Mutating a minibinder against the XACb0070 ribbon-helix-helix protein

The target was the XACb0070 ribbon-helix-helix domain-containing protein from a Thermoprotei archaeon.

Target sequence: MGTLTIVISDELEKRLREYLRRTGRIKRGALSSFIENAIRVYLDYIEYSDKRFYAEKDGEVVAKASSLRELANKLRNLNIDPRSVRIYSVEMLRSGRKIGLRGSRL

Starting binder sequence: MSEAEKVMEEMKAFAKREYGKEAEEDARDLFDMLNDAGPATPKYLANFYLNMKNIFRARYGMKPTKEARELFARFKKALKAQ

Computed backbone of the complex, before any changes:
Amino acid sequence: MGTLTIVISDELEKRLREYLRRTGRIKRGALSSFIENAIRVYLDYIEYSDKRFYAEKDGEVVAKASSLRELANKLRNLNIDPRSVRIYSVEMLRSGRKIGLRGSRL
Amino acid sequence: MSEAEKVMEEMKAFAKREYGKEAEEDARDLFDMLNDAGPATPKYLANFYLNMKNIFRARYGMKPTKEARELFARFKKALKAQ
């Protein structure tokens, strides 16, 4: 169990406290619980987003990796020629705008 | 040094100059994929070429400047000659 001292903007603190009040989360430890969950969610998001590349073959994602080197190693272990796949980066995935390819002309 | 190897070095230098060390590392890793693979069909080489362009466009906002178009055209030609 750890103790952290943090400084956040006045506007963010105000938004957070108003939310907790509005939703009835005013019990002892509600602020700490909220912050812990927010940190957990954000760390989970960042760790997932560290998969910066993915490979697609025949309409299916066959590998994901944090680097092109790692991606190449995964494809090699699967006996897939890296020249035979479509390689996408997280920048194409981040907004979701390019991922709806199943519903678009391919 | 073959033409393909010369262009690969020029592309790594271009990537580093325009977009920094991370882009140079991406170019190197892509070329390592190409160099480690066995005999290739024209389809595989065309697909690899497109993967490289798409990654640079998506990650680094690469624009179709005269220099970029000429460098990628030389690369495509060099791949076909192999």

All structures here were modeled, so every effect on binding is a prediction rather than a measurement.

The first round took the starting binder as its template and made Y44F and N51Q, both in helix 3. Y44 had rested against target D81, R83 and S84, while N51 had hydrogen-bonded to the backbone of target V85 and I87 and lain against R86 and I87. With this pair, predicted binding suffered greatly. The variant could not be placed reliably on the target, so there were no new contacts to interpret, and neither mutation could be blamed alone.

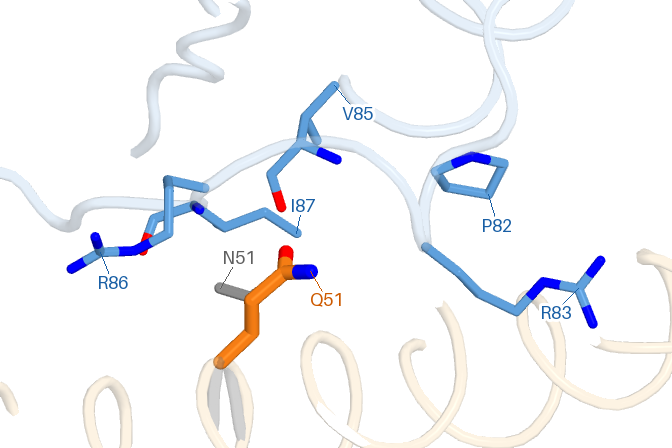
N51Q laid onto the earlier design's pose, with the old side chain gray, the new one orange, and target P82, R83, V85, R86 and I87 blue. Only one of the repeated predictions is pictured each time, with dashes for its possible hydrogen bonds; the discussion ignores those that don't recur across predictions.

Round 2 made R59E, farther along helix 3. The arginine had touched target F53, S89 and E91 and formed a salt bridge with E91, although it also lay near the like charge of target R52. The change seemed to hurt modeled binding. The glutamate paired with R52 and hydrogen-bonded to S89, but it also sat against the acidic E91. Reversing the charge had apparently traded away the more useful salt bridge.

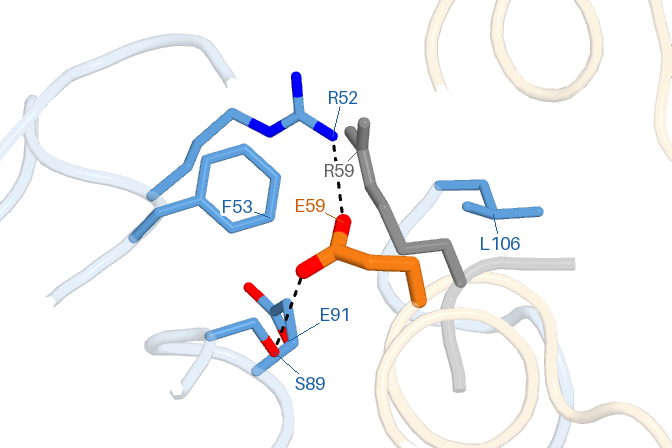
R59E with target R52, F53, S89, E91 and L106.

Round 3 tried R59F, putting an aromatic ring in place of the arginine that paired with target E91. The variant's predicted grip was looser than the template's. The binder shifted, F59 found no lasting partner, and binder L30 left target L68, though binder I55 reached target F53. The ring evidently could not substitute for a long, charged side chain.

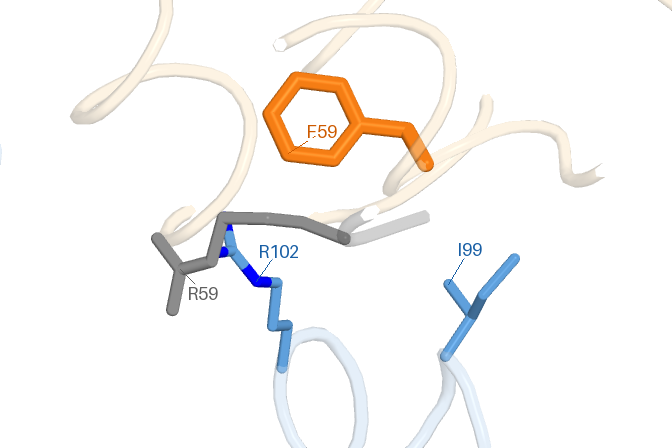
R59F, with the old binder laid onto the new pose and target I99 and R102 drawn.

Round 4 replaced the same arginine, with its contacts to target F53, S89 and E91, by tyrosine. Placed in the template, R59Y shifted computed binding unfavorably. The tyrosine hydrogen-bonded to target R52, which also gained salt bridges from binder E22 and D26, while binder I55 moved from target I87 to F53. These gains apparently did not repay the contacts given up.

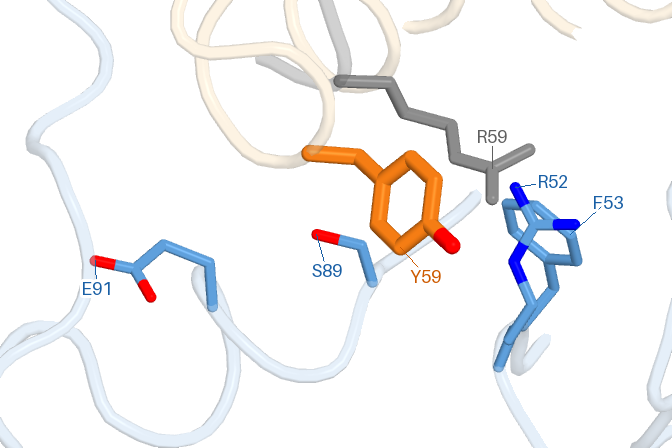
R59Y with target R52, F53, S89 and E91.

Round 5 made R59I, offering a branched hydrocarbon where the arginine had supplied both packing and a charge for target E91. Here predicted binding suffered. The isoleucine still touched target F53 and S89 but lost E91, which suggested that packing alone was insufficient at this position.

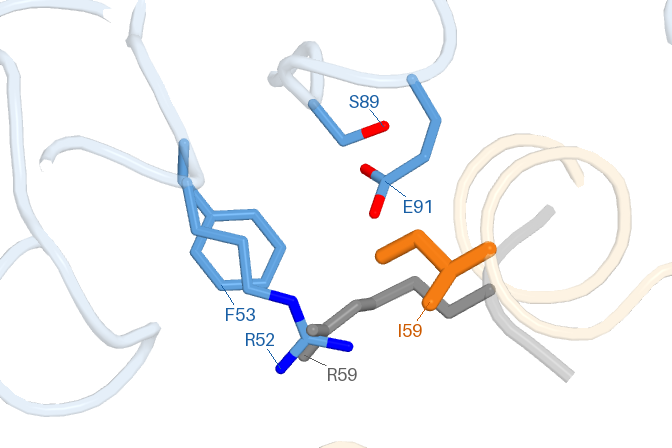
R59I with target R52, F53, S89 and E91.

Round 6 combined D29E in helix 2 with I55N in helix 3. D29 had lain against target L68 and R69, and I55 against target L68 and I87. The pair seemed to hurt modeled binding severely, and no dependable arrangement of the complex emerged. A polar amide would plausibly be ill suited to those two hydrophobic target residues, but its effect could not be separated from that of D29E.

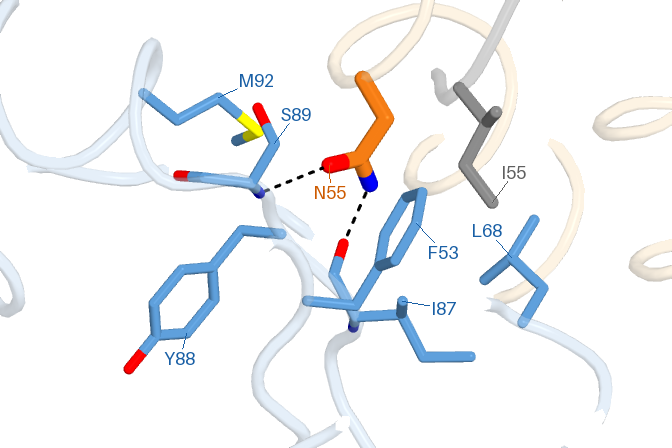
I55N with target F53, L68, I87, Y88, S89 and M92.

Round 7 made F48I in helix 3, where the phenylalanine had leaned on target R83. The variant was predicted to hold the target more loosely. Isoleucine also touched R83, and binder I55 gained target F53, so the contacts did not explain the decline.

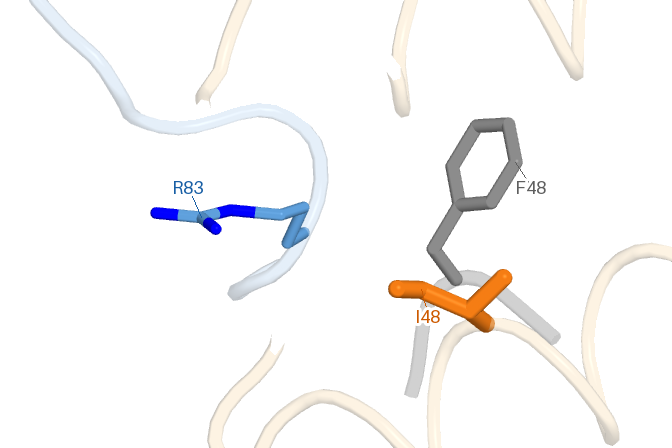
F48I with target R83.

Round 8 paired I55V with A58R in helix 3. I55 had met target L68 and I87, and A58 had met target M92. Together the mutations moved predicted binding in an unfavorable direction. The shorter valine only grazed target F53, L68 and I87. R58 hydrogen-bonded to the backbone of target S89 and binder N47 to target R86, but binder R59 no longer packed against target E91. Thinner packing at either end of this stretch may have outweighed the new bonds.

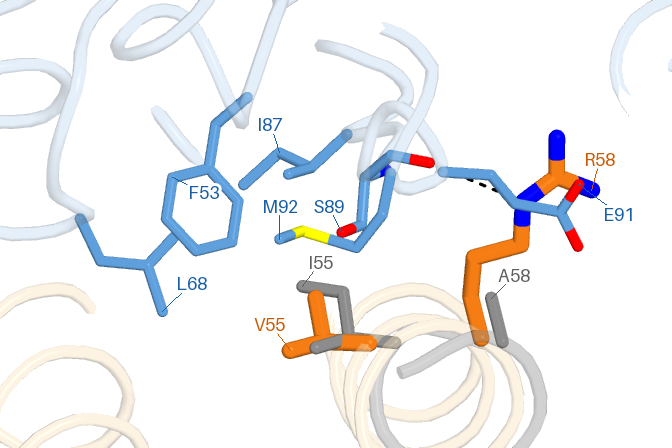
A58R and I55V with target F53, L68, I87, S89, E91 and M92.

Round 9 made Y44T and N51Q, again altering the tyrosine that covered target D81, R83 and S84 and the asparagine that bonded to the target backbone. Computed binding suffered. T44 reached only R83. Q51 kept the backbone bonds to target V85 and I87, but binder N47 lost its own to target R83 and V85, a loss that scattered gains elsewhere apparently did not offset. The longer glutamine may have disturbed the spacing along the target backbone, though N51Q was never tested alone.

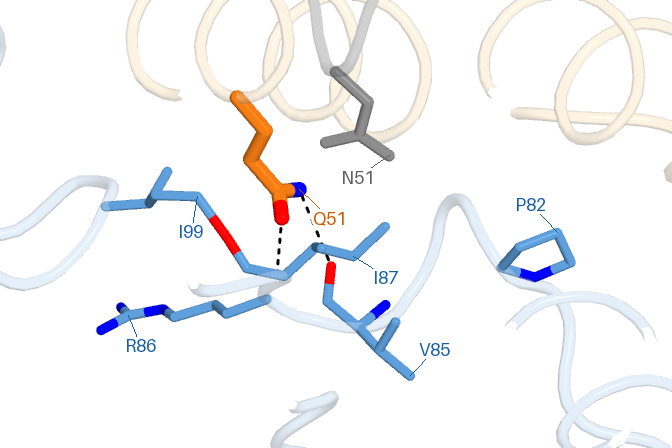
N51Q with target P82, V85, R86, I87 and I99.

Round 10 introduced L50R and N54D, a turn apart in helix 3, where neither original residue had a persistent target contact. The change seemed to help modeled binding, and this variant became the template. D54 formed a salt bridge with target R86, and R50 lay against the same residue despite their like charges. The new charge pair was a plausible source of the gain, but the two mutations were not separated.

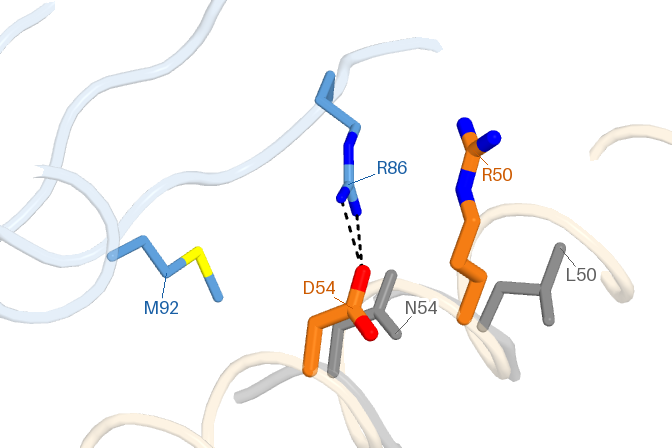
N54D and L50R with target R86 and M92.

Round 11 made L30H in helix 2 along with R50N. L30 had touched target L68, and R50 had lain alongside target R86. The variant's expected grip was looser than before. Histidine still met L68, while N50 scarcely reached R86. Removing the like charge thus brought no net benefit in this pair, perhaps because packing was lost with it or because histidine was a more polar partner for the target's leucine.

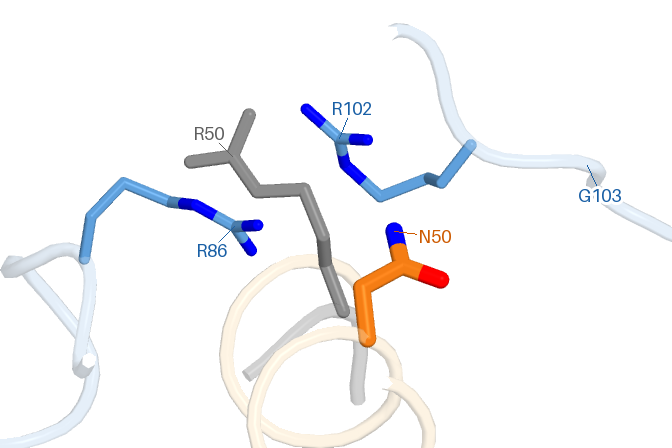
R50N with target R86, R102 and G103.

Round 12 made E22S in helix 2, where the glutamate had only brushed target R52. The mutation left predicted binding about where it was, and the template was kept. Serine made no regular contact, consistent with a peripheral position that contributed little.

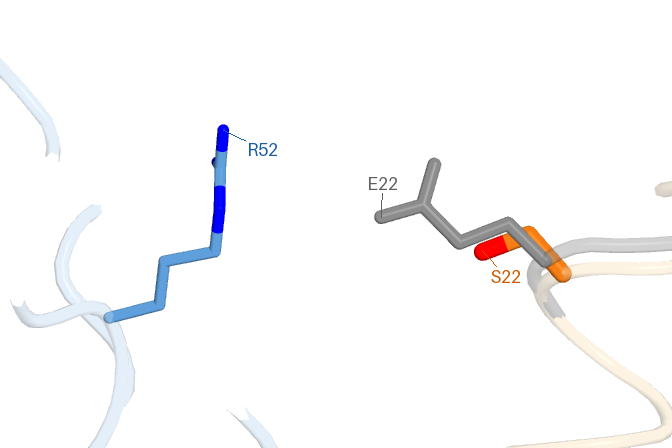
E22S with target R52.

Round 13 made Y44Q alone, replacing the ring that rested on target D81, R83 and S84. Predicted binding improved, and the mutation was carried forward. Glutamine hydrogen-bonded to D81 and S84 while still lying against R83. Elsewhere, binder D32 paired with target R69 and binder D54 reached target M92, while binder A37 drew back from R83. A flexible amide, able both to donate and to accept hydrogen bonds, probably suited this polar target loop better than the ring had.

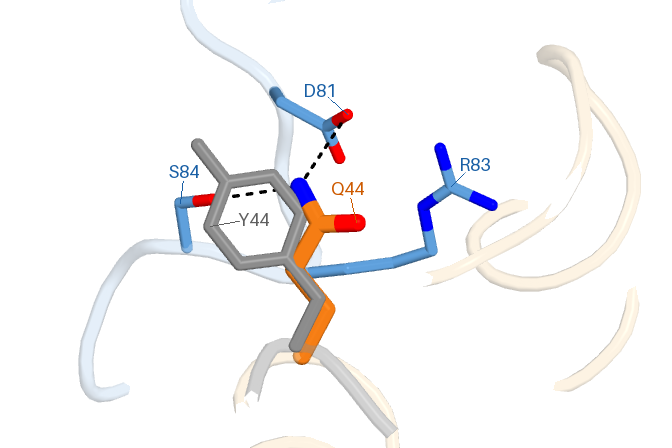
Y44Q, with the old binder laid onto the new pose and target D81, R83 and S84 drawn.

Round 14 combined K16R in helix 1 with A37Y in the loop after helix 2. K16 had no stable target contact, and A37 now only skimmed target R83. The pair seemed to help computed binding, and both entered the template. Y37 spread across target D81, P82 and R83, and binder N51 gained a hydrogen bond to target R86. R16 stayed clear of the target, so the ring's broad packing was the likelier cause, although it was not isolated.

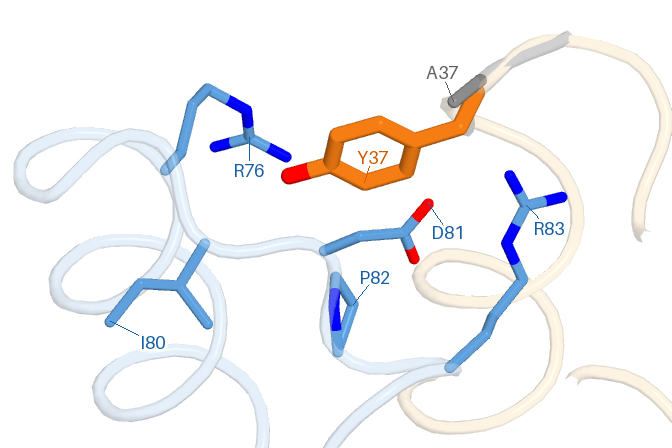
A37Y with target R76, I80, D81, P82 and R83.

Round 15 made A40G in the same binder loop, removing a methyl group that sat against target R83. The variant's modeled hold was weaker than the template's. Glycine hardly touched R83, and binder L34 lost its backbone hydrogen bond to that residue, although binder F48 gained contact with it. The alanine had probably both filled space and steadied the loop.

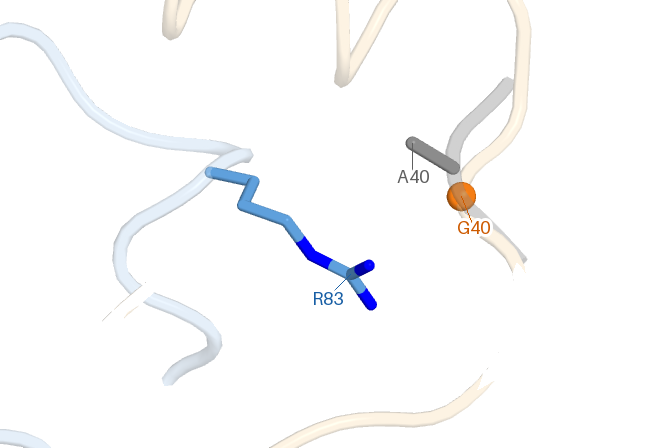
A40G with target R83.

Round 16 made L34E in helix 2 and N47S in helix 3. L34 had formed a backbone hydrogen bond with target R83, and N47 had bonded to the backbone of target R83 and V85. In the template, the pair shifted predicted binding sharply for the worse. Those bonds survived, and E34 even added a salt bridge to R83, while binder Y37 lost its packing there. The contacts did not account for so large a drop.

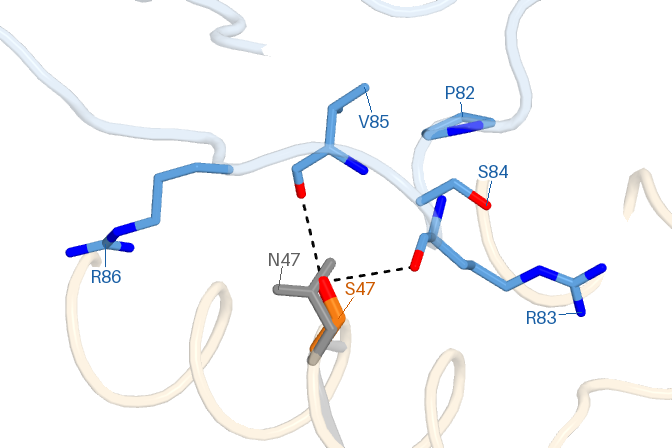
N47S with target P82, R83, S84, V85 and R86.

Round 17 joined L30Y in helix 2 to P39S in the following loop. L30 had packed against target L68, and P39 had lightly touched target R83. Expected binding suffered. Both replacements kept those contacts, but binder L34 lost its backbone bond to R83 and binder A58 left target E91. The bulkier ring or the loss of the rigid proline may have unsettled the fit.

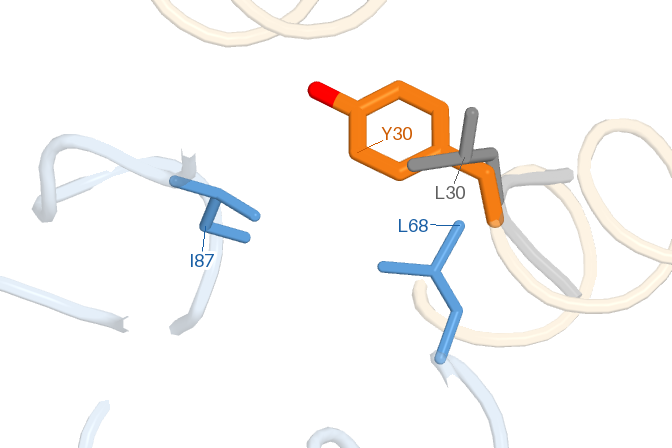
L30Y with target L68 and I87.

Round 18 made N51D and R57F in helix 3. N51 had hydrogen-bonded to target R86 and the backbone of V85 and I87, whereas R57 had no consistent partner. The change seemed to hurt predicted binding. F57 stayed off the target. D51 formed a salt bridge with R86 and kept the I87 bond but lost the one to V85, and binder M33 slipped off target I87. Unlike an amide, a carboxylate cannot donate a hydrogen bond to a backbone carbonyl, which may have mattered here.

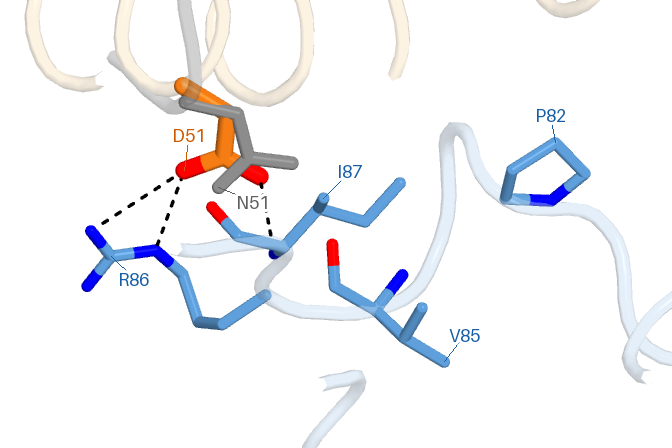
N51D with target P82, V85, R86 and I87.

Round 19 made R59L, where the arginine still touched target F53 and S89 and paired with E91. The variant's computed grip was looser than before. Leucine retained only F53. Binder I55 gained target F53 and Y88, but binder D54 and A58 lost target M92, and A58 also lost E91. Like every other replacement for R59, leucine gave up the E91 salt bridge, which probably anchored this end of the helix.

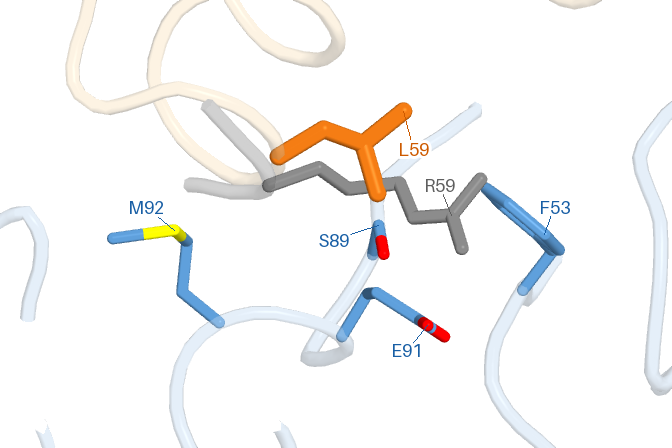
R59L, with the old binder laid onto the new pose and target F53, S89, E91 and M92 drawn.

The best design was therefore the template from round 14, carrying K16R, A37Y, Y44Q, L50R and N54D. It was predicted to bind far better than the starting design, and its interface was modeled with confidence.

Final binder sequence: MSEAEKVMEEMKAFARREYGKEAEEDARDLFDMLNDYGPATPKQLANFYRNMKDIFRARYGMKPTKEARELFARFKKALKAQ

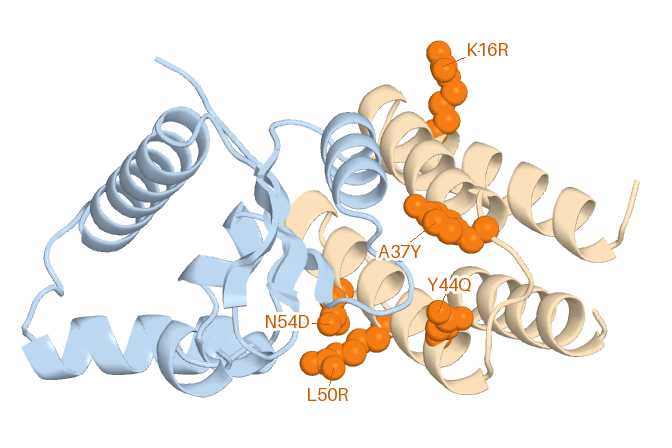
The whole final complex, with the target pale blue, the binder pale orange and the side chains that differ from the start as orange spheres.

The predictions favored a binder that closely followed the target from D81 to M92. Around target D81 to S84, they favored a hydrogen-bonding glutamine at binder position 44, a broad ring at 37, alanine over glycine at 40 and phenylalanine over isoleucine at 48. Asparagines at binder positions 47 and 51 bonded to the target backbone, an acid at 54 beside arginine at 50 engaged target R86, and arginine at 59 paired with target E91. Binder L30, M33 and I55 supplied hydrophobic cover for target L68 and I87.

The predictions argued against acidic, aromatic or aliphatic replacements for binder R59. Variants that altered either backbone-binding asparagine, or replaced binder L30 or I55, also fared worse, although each carried a second mutation. Above all, an added salt bridge or hydrogen bond was not enough in itself, and the favored designs gained contacts while leaving the existing backbone bonds and hydrophobic packing largely intact.